# Antibody Fv substitutions against dTTP/UTP pyrophosphatase

The target is dTTP/UTP pyrophosphatase from Eubacteriales.

Target sequence: MKIYLASASPRRREILNLAGIRHSVVLPSVSEDLEDGVKPCNAVVMLSERKAEAAFALIDERDDDFAVIAADTVVALGDKIFGKPRNGKDAFEILRQLSGARHEVFTGVTIASPGKRISFFEQSYVYFNELSDEEIEAYISSGEPMDKAGAYGIQGRGCVFVKRIEGDFFNIMGLPVAKVYDVLKSEFSYKPAL

Starting Fv, numbered sequentially along each chain: VH: EVQLVESGGGLVQPGGSLRLSCAASGFTFSGYRLHWVRQAPGKGLEWVAEFLPRYKKAYYADSVKGRFTISADTSKNTAYLQMNSLRAEDTAVYYCAREEVEFILSETIGRIDYWGQGTLVTVSS VL: DIQMTQSPSSLSASVGDRVTITCRASQSIDNELAWYQQKPGKAPKLLIYSASKLQSGVPSRFSGSRSGTDFTLTISSLQPEDFATYYCQQIKSDPDTFGQGTKVEIK

Modelled complex:
Amino acid sequence: MKIYLASASPRRREILNLAGIRHSVVLPSVSEDLEDGVKPCNAVVMLSERKAEAAFALIDERDDDFAVIAADTVVALGDKIFGKPRNGKDAFEILRQLSGARHEVFTGVTIASPGKRISFFEQSYVYFNELSDEEIEAYISSGEPMDKAGAYGIQGRGCVFVKRIEGDFFNIMGLPVAKVYDVLKSEFSYKPAL
Amino acid sequence: EVQLVESGGGLVQPGGSLRLSCAASGFTFSGYRLHWVRQAPGKGLEWVAEFLPRYKKAYYADSVKGRFTISADTSKNTAYLQMNSLRAEDTAVYYCAREEVEFILSETIGRIDYWGQGTLVTVSS
Amino acid sequence: DIQMTQSPSSLSASVGDRVTITCRASQSIDNELAWYQQKPGKAPKLLIYSASKLQSGVPSRFSGSRSGTDFTLTISSLQPEDFATYYCQQIKSDPDTFGQGTKVEIK
């Protein structure tokens, strides 16, 4: 079975590699527009479904023995949802709001093959330390926050901001791989390659 | 009604100092970003500085960095632009403006939706 | 710094004409572009934000669009009150640079 990852995220590729799940990357282009008031848990599922569907249009396989994995991740603090920062000023403001607070990370996943589609989401909590302006500015100058929802990465220099978590570390990083693996085995007859 | 009112402009000699005020009404300015934008006579708009009042964080154009300083008094809902070592090229109408920033699902949206009337600064011998 | 090249620098048009103003960014700014109208002796007024979203209270004859790094402000049917100077502004990267402006004159 060929596995396609419909994501540009280096983090999701890294997670699949760590789990020993061989894959090829396909990069669909999709609208991320959603209706006002959509809950984060529903939003990440809907966006992952769009990515999976668009990836199907790009895959030219002659047999049906393949699956697509698509995912979407958001960071939420109360009613606010933090995407990727536009610039350093946004990154600063996002990190100041996360400072000393608990926020949620949602990752939606869609796994699809011809004739079969399974979607789900995972939720985890992240607790931040109190952050100084100097720490935030240094982190922003590294460039690390700019391609990440919530303006930070738990797996990089941003790890020092995280006081503790409740949930799945890999979900926070960008892909709840234990659940992905279970679904691949149980619903798609995936056989681990060792 | 949302309003921004600049004051403190006037005539000053090169090397002198001025302090501009931007008084906000109809909203609490600490929930928004504030901008200073200037316009030399007969010229276009030039961004000068941005301020995040809640966090007391300021950003400056290179042309004014080290000479201009933003501060604020949240109890008066007022921001200030301290202008030191003024030069002839600093002659302009100075506007303050409000930016609303929304953090929504797919993107951050920013818009500079309200501007003051401006205050004229003339730097001349 | 991101340069915003606005064209034309001026134009003359009649009431009822379709007017198009273009702004080109020197690098990608995604949708982080705004359009402003400024009348003589007045402060700028926001027309369009996020490249294509119409600000509340702005007439529907104004619209914005994007193609790559090229951004367009369109006035579908020019009115006498639309005589003004128009500016684009990028807010993607510091400094938040403006285009040099386009003066629209009524013929």
């Amino acid at each position: 079975m060929k596995i396609y990852l419909a994501s540009a995220s280096p983090r999701r590729r890294e997670i699949l590699n760590l789990a020993g799940i061989r894959h090829s990357v396909v990069l669909p282009s999709v609208s991320e527009d959603l209706e006002d008031g959509v809950k984060p848990c529903n939003a990440v599922v809907m966006l992952s479904e769009r990515k999976a569907e668009a990836a199907f249009a790009l895959i030219d396989e002659r047999d049906d023995d393949f699956a697509v994995i698509a995912a979407d991740t958001v960071v939420a603090l109360g009613d606010k949802i933090f995407g990727k920062p536009r610039n350093g000023k946004d990154a600063f403001e996002i990190l100041r709001q996360l400072s000393g607070a608990r926020h949620e990370v949602f990752t939606g996943v869609t796994i699809a093959s011809p004739g079969k589609r399974i979607s789900f989401f995972e939720q985890s909590y992240v607790y931040f330390n109190e952050l100084s302006d100097e720490e935030i500015e240094a982190y922003i100058s590294s460039g690390e926050p700019m391609d990440k929802a919530g303006a930070y990465g738990i797996q990089g220099r941003g790890c020092v901001f995280v006081k503790r978590i409740e949930g799945d570390f890999f979900n926070i990083m960008g892909l709840p791989v234990a659940k992905v693996y279970d679904v691949l085995k149980s619903e798609f007859s995936y056989k681990p390659a060792l | 009604e949302v309003q921004l009112v600049e004051s403190g402009g006037g005539l000053v000699q090169p090397g002198g100092s001025l302090r501009l005020s931007c008084a906000a009404s109809g909203f609490t300015f600490s929930g928004y970003r504030l901008h200073w934008v200037r316009q030399a006579p007969g010229k276009g708009l030039e961004w000068v500085a941005e301020f995040l009042p809640r966090y007391k964080k300021a950003y400056y154009a290179d042309s004014v960095k080290g000479r201009f300083t933003i501060s604020a008094d949240t109890s008066k809902n007022t921001a200030y632009l301290q202008m030191n070592s003024l030069r002839a090229e600093d002659t302009a109408v100075y506007y303050c403006a409000r930016e609303e920033v929304e953090f929504i699902l797919s993107e951050t949206i920013g818009r500079i939706d309200y501007w003051g009337q401006g205050t004229l600064v003339t730097v001349s011998s | 710094d991101i340069q915003m090249t606005q064209s034309p620098s001026s134009l003359s048009a009649s009431v009822g004409d379709r007017v198009t103003i273009t702004c080109r960014a020197s690098q990608s700014i995604d949708n982080e572009l705004a359009w402003y109208q400024q009348k003589p002796g007045k402060a700028p007024k926001l027309l369009i934000y996020s490249a294509s979203k119409l600000q509340s209270g702005v007439p529907s004859r104004f619209s914005g669009s994007r193609s790559g790094t090229d951004f367009t402000l369109t006035i579908s049917s020019l009115q006498p009150e639309d005589f003004a100077t128009y500016y684009c502004q990028q807010i993607k990267s510091d400094p938040d640079t403006f285009g040099q402006g386009t003066k629209v004159e009524i013929k």

All structures and outcomes here are computed rather than measured, so real binding may differ.

## Round 1: heavy F103Y

Heavy F103, in CDR-H3, rests against target F82, E93 and I94 and forms a backbone hydrogen bond with I81. With tyrosine, the modelled interface is essentially unchanged, and the starting design remains the running best. The ring still meets F82 and I94, and a new hydrogen bond to E93 may offset the loss of the one to I81.

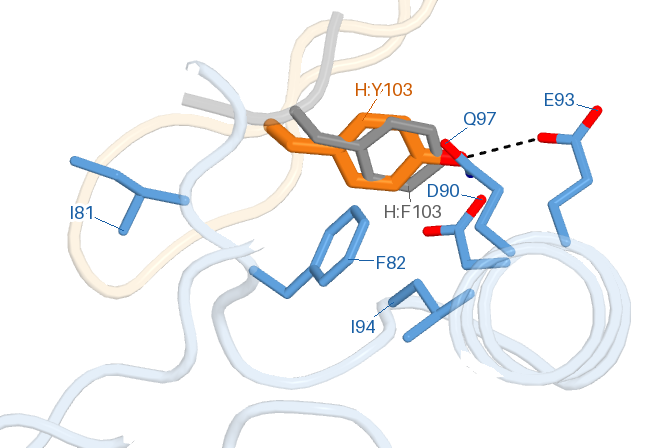
Heavy F103Y near target I81, F82, E93 and I94, with the old side chain gray, the new one orange and target residues blue. Dashes in these pictures mark polar contacts in a single prediction; a bond that most other predictions lack is treated as absent in the text.

## Round 2: heavy L105N

Heavy L105, also in CDR-H3, lies against hydrophobic target residues L34, A43 and I81. The modelled interface improves with asparagine, which is carried forward. Heavy N105 still touches target L34 and now hydrogen-bonds to its backbone. A polar amide probably suits this loop's available backbone groups, even though heavy E107 now sits near the like-charged target D33.

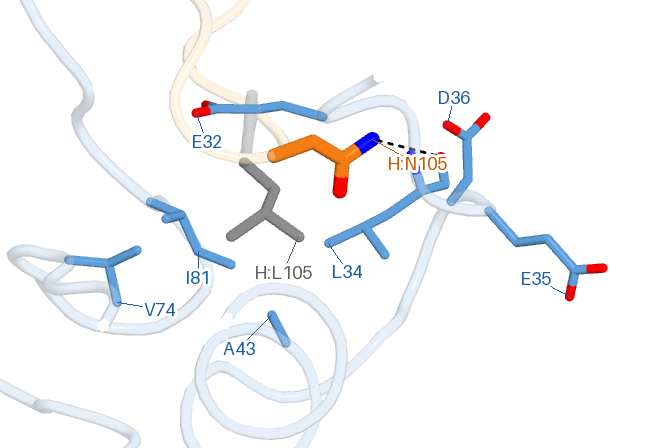
Heavy L105N with target L34, A43 and I81.

## Round 3: light D96Y

Light D96, in CDR-L3, forms a salt bridge with target K89. Tyrosine leaves the modelled interface about level and is not retained. It hydrogen-bonds to K89 instead, perhaps an affordable exchange because heavy E50 and light D94 still supply negative charge there.

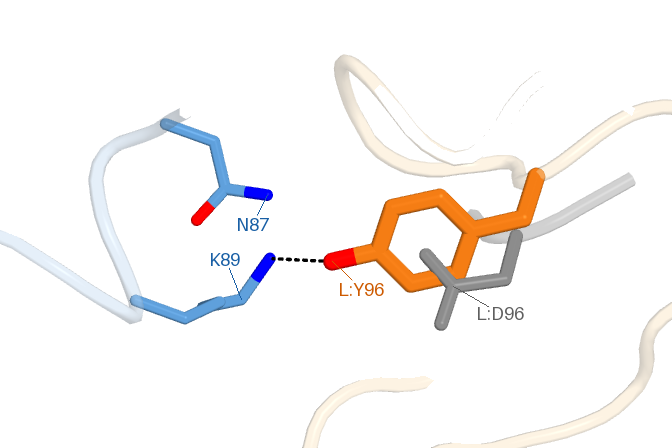
Light D96Y with target N87 and K89.

## Round 4: heavy N105P and light D96Y

These substitutions replace heavy N105, bonded to the backbone of target L34, and light D96, paired with target K89. The modelled interface deteriorates sharply, and both are discarded. No reliable binding pose emerges. Since light D96Y alone is neutral, suspicion falls on proline, which removes the side-chain amide and constrains the CDR-H3 backbone.

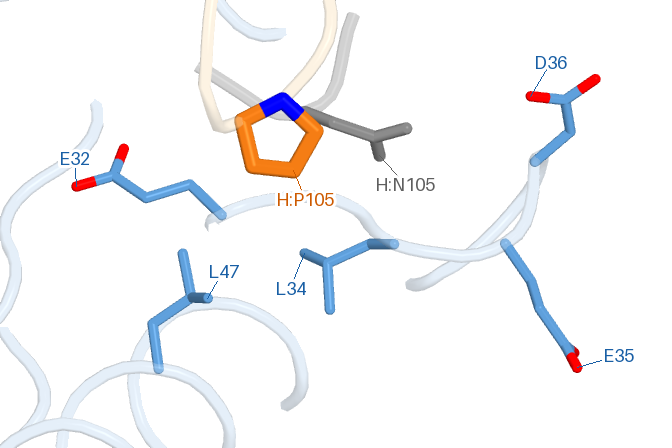
Heavy N105P overlaid on the earlier design's pose, near target E32, L34 and E35.

## Round 5: heavy F103Y, light E32D and light D96Y

Heavy F103 contacts target I81, F82, E93 and I94, while light E32 (CDR-L1) and light D96 form salt bridges with target R86 and K89, respectively. Together the substitutions improve the modelled interface, and all three enter the running best.

Heavy Y103 keeps the backbone bond to target I81, reaches K80 and hydrogen-bonds to E93. Light D32 touches target R86 without a salt bridge, and light Y96 only grazes N87 and K89. Heavy T108 also gains a hydrogen bond to the backbone of target K84. A better-seated CDR-H3 may outweigh the lost charge pairs, but no single substitution can be credited: each tyrosine was neutral in an earlier round, and light E32D is untested alone.

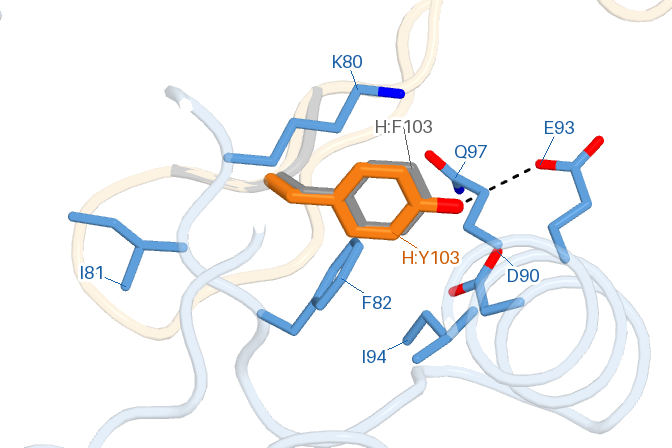
Heavy F103Y with target K80, I81, F82, E93 and I94.

## Round 6: light K92Y

Light K92, in CDR-L3, lies against target R86, hydrogen-bonds to its backbone and uses its own backbone to bond with N87. Tyrosine makes the modelled interface deteriorate, so lysine stays. Only the N87 bond survives, and heavy Y103 loses its bond to target E93. The flexible lysine probably reaches the R86 backbone in a way a rigid ring cannot.

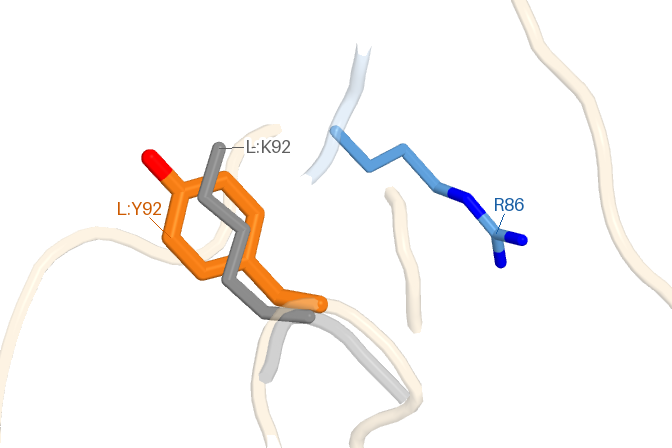
Light K92Y beside target R86.

## Round 7: heavy Y59K, E99G and Y103M

Heavy Y59 (CDR-H2) rests on target K89, and heavy E99 (CDR-H3) forms a salt bridge with R86. Heavy Y103 contacts target K80, I81, F82, E93 and I94. The result is a large deterioration of the modelled interface, and the set is dropped. The complex cannot be placed with confidence. Adding positive charge near K89, removing an acidic partner of R86 and losing the ring beside F82 could each contribute.

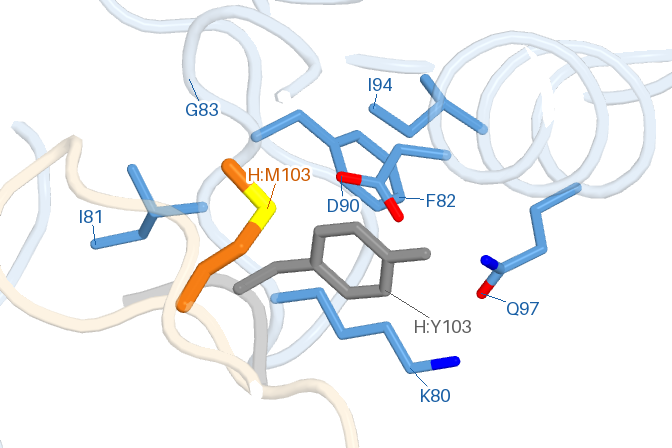
Heavy Y103M overlaid on the earlier design's pose, near target I81, F82 and I94.

## Round 8: heavy I104T

Heavy I104, in CDR-H3, makes only glancing contact with target I81. Threonine improves the modelled interface and joins the running best. Its backbone hydrogen-bonds to that of target G83, and its neighbours adjust. Heavy Y103 switches its hydrogen bond from target E93 to Q97, heavy N105 switches from the backbone of L34 to that of E32, and heavy S106 settles against E32. The smaller, polar side chain may let the loop lie more closely along the target backbone.

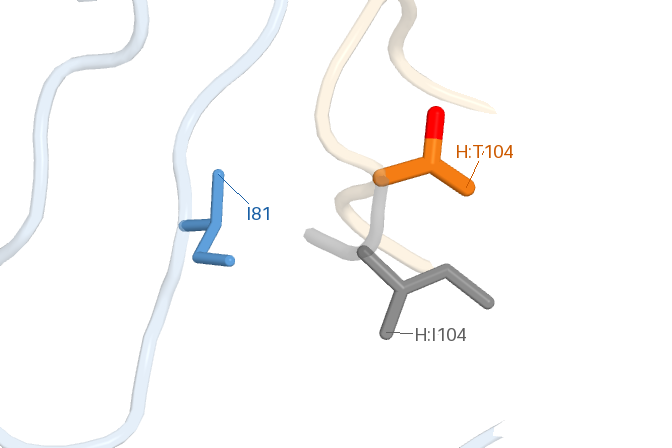
Heavy I104T beside target I81.

## Round 9: heavy N105L, T108I and I109Y

Within CDR-H3, heavy N105 bonds to the backbone of target E32 and touches L34. Heavy T108 bonds to the backbone of target K84 and rests on D90, while heavy I109 skims R86. With these substitutions the modelled interface deteriorates markedly, and the running best stands.

Heavy L105 regains contact with target A43 and I81, but heavy I108 and Y109 only brush the surface. The bonds from heavy Y103 to target Q97, heavy T104 to G83 and heavy S106 to K84 disappear. The loop seems to need polar anchors more than hydrophobic bulk, in line with round 2, although the individual effects are not separated.

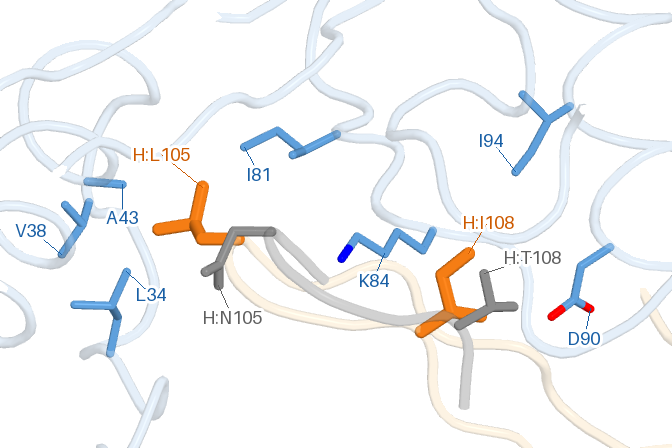
Heavy N105L and T108I with target L34, A43, I81, K84 and D90.

## Round 10: heavy R33H and N105P

Heavy R33, in CDR-H1, forms salt bridges with target D90 and E93 and touches K89, but lies near the like-charged R86. Heavy N105 contacts target E32 and L34. The modelled interface deteriorates severely, and neither substitution is kept. The prediction again yields no dependable pose. Proline is shared with round 4, making it the likelier cause.

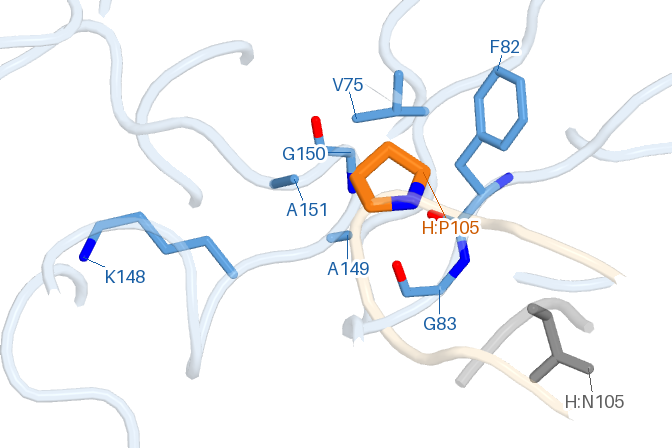
Heavy N105P overlaid on the earlier design's pose, with target F82, G83 and K148 to A151.

## Round 11: heavy R33H and E107R

Heavy R33 pairs with target D90 and E93 close to R86, and heavy E107, in CDR-H3, lightly touches target G83 and K84. This pair improves the modelled interface and becomes part of the running best.

Heavy H33 hydrogen-bonds to target E93, while heavy R107 only grazes G83 to R86. Heavy T108 trades one bond to target K84 for bonds to D90 and the backbone of R86. Relief of repulsion near R86 is a plausible reason, but the substitutions cannot be credited separately. That histidine is tolerated here further implicates proline in round 10.

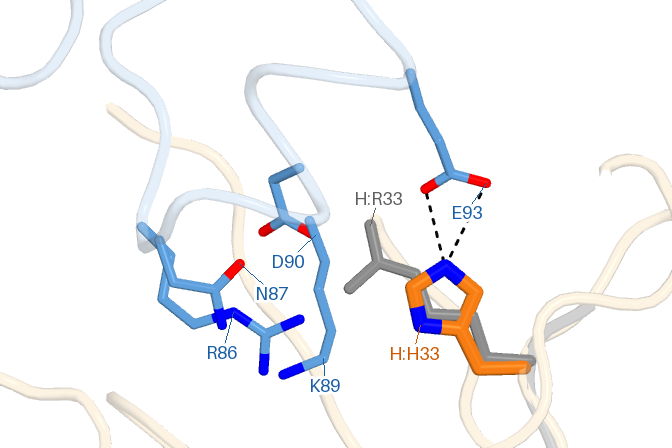
Heavy R33H with target R86, K89, D90 and E93.

## Round 12: heavy S106D

Heavy S106, in CDR-H3, touches target E32 and forms a backbone hydrogen bond with K84. Aspartate makes little difference to the modelled interface, so serine remains. Both contacts persist. New packing by heavy L52 on target E93 and heavy R107 on K84 may balance the repulsion from target E32.

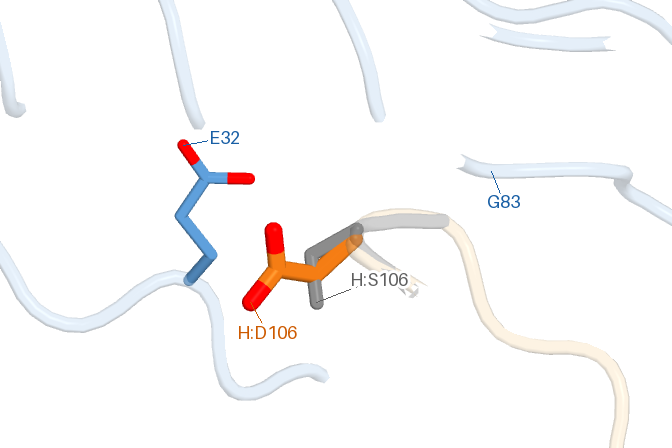
Heavy S106D with target E32 and G83.

## Round 13: light I91T

Light I91, in CDR-L3, hydrogen-bonds to target R86 through its backbone. The modelled interface holds steady with threonine, which is not adopted. The bond is preserved, presumably because it depends little on the side chain.

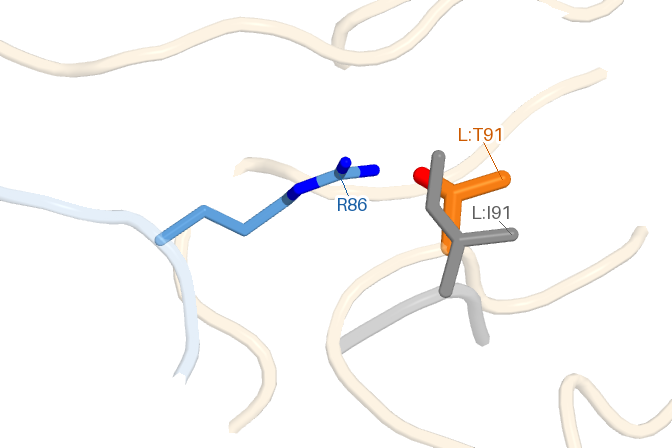
Light I91T beside target R86.

## Round 14: heavy Y59W

Heavy Y59 lies against target K89. Tryptophan gives a comparable modelled interface, and the running best keeps tyrosine. The larger ring makes the same contact, suggesting that either aromatic residue can support the lysine side chain.

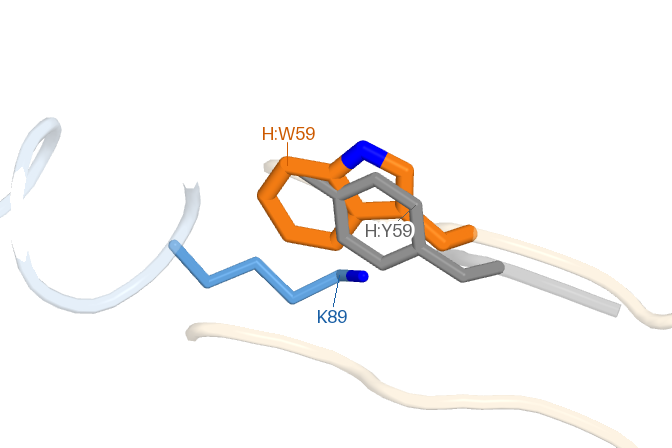
Heavy Y59W beside target K89.

## The final design

The best design is that of round 11, carrying heavy R33H, F103Y, I104T, L105N and E107R with light E32D and D96Y. Its modelled interface is predicted with confidence and is greatly improved over the start.

Final sequence: VH: EVQLVESGGGLVQPGGSLRLSCAASGFTFSGYHLHWVRQAPGKGLEWVAEFLPRYKKAYYADSVKGRFTISADTSKNTAYLQMNSLRAEDTAVYYCAREEVEYTNSRTIGRIDYWGQGTLVTVSS VL: DIQMTQSPSSLSASVGDRVTITCRASQSIDNDLAWYQQKPGKAPKLLIYSASKLQSGVPSRFSGSRSGTDFTLTISSLQPEDFATYYCQQIKSDPYTFGQGTKVEIK

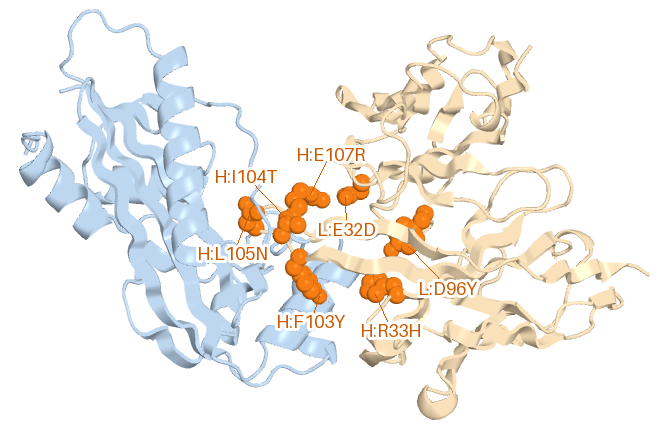
The final complex, with the target pale blue, the binder pale orange and side chains that differ from the start as orange spheres.

## What the predictions favor

The predictions favor a CDR-H3 that follows the target backbone. Small polar residues at heavy 104, 105, 106 and 108 hydrogen-bond with target E32, G83, K84, R86 and D90, largely through backbone atoms. An aromatic residue at heavy 103 covers target F82 and I94.

Target K89 is met by acidic heavy E50 and light D94 and an aromatic ring at heavy 59. Target R86 pairs with heavy E99 and receives a backbone-directed bond from light K92. Heavy H33, Y55 and K57 complete the interface at target F92, E93, R96 and E137. Not every salt bridge is needed, since those of the original heavy R33, light E32 and light D96 are all given up.

The predictions argue against proline or leucine at heavy 105 and tyrosine at light 92. Less certainly, because these substitutions appear only in combinations, they discourage hydrophobic replacement of heavy T108 and removal of heavy E99 or the rings at heavy 59 and 103.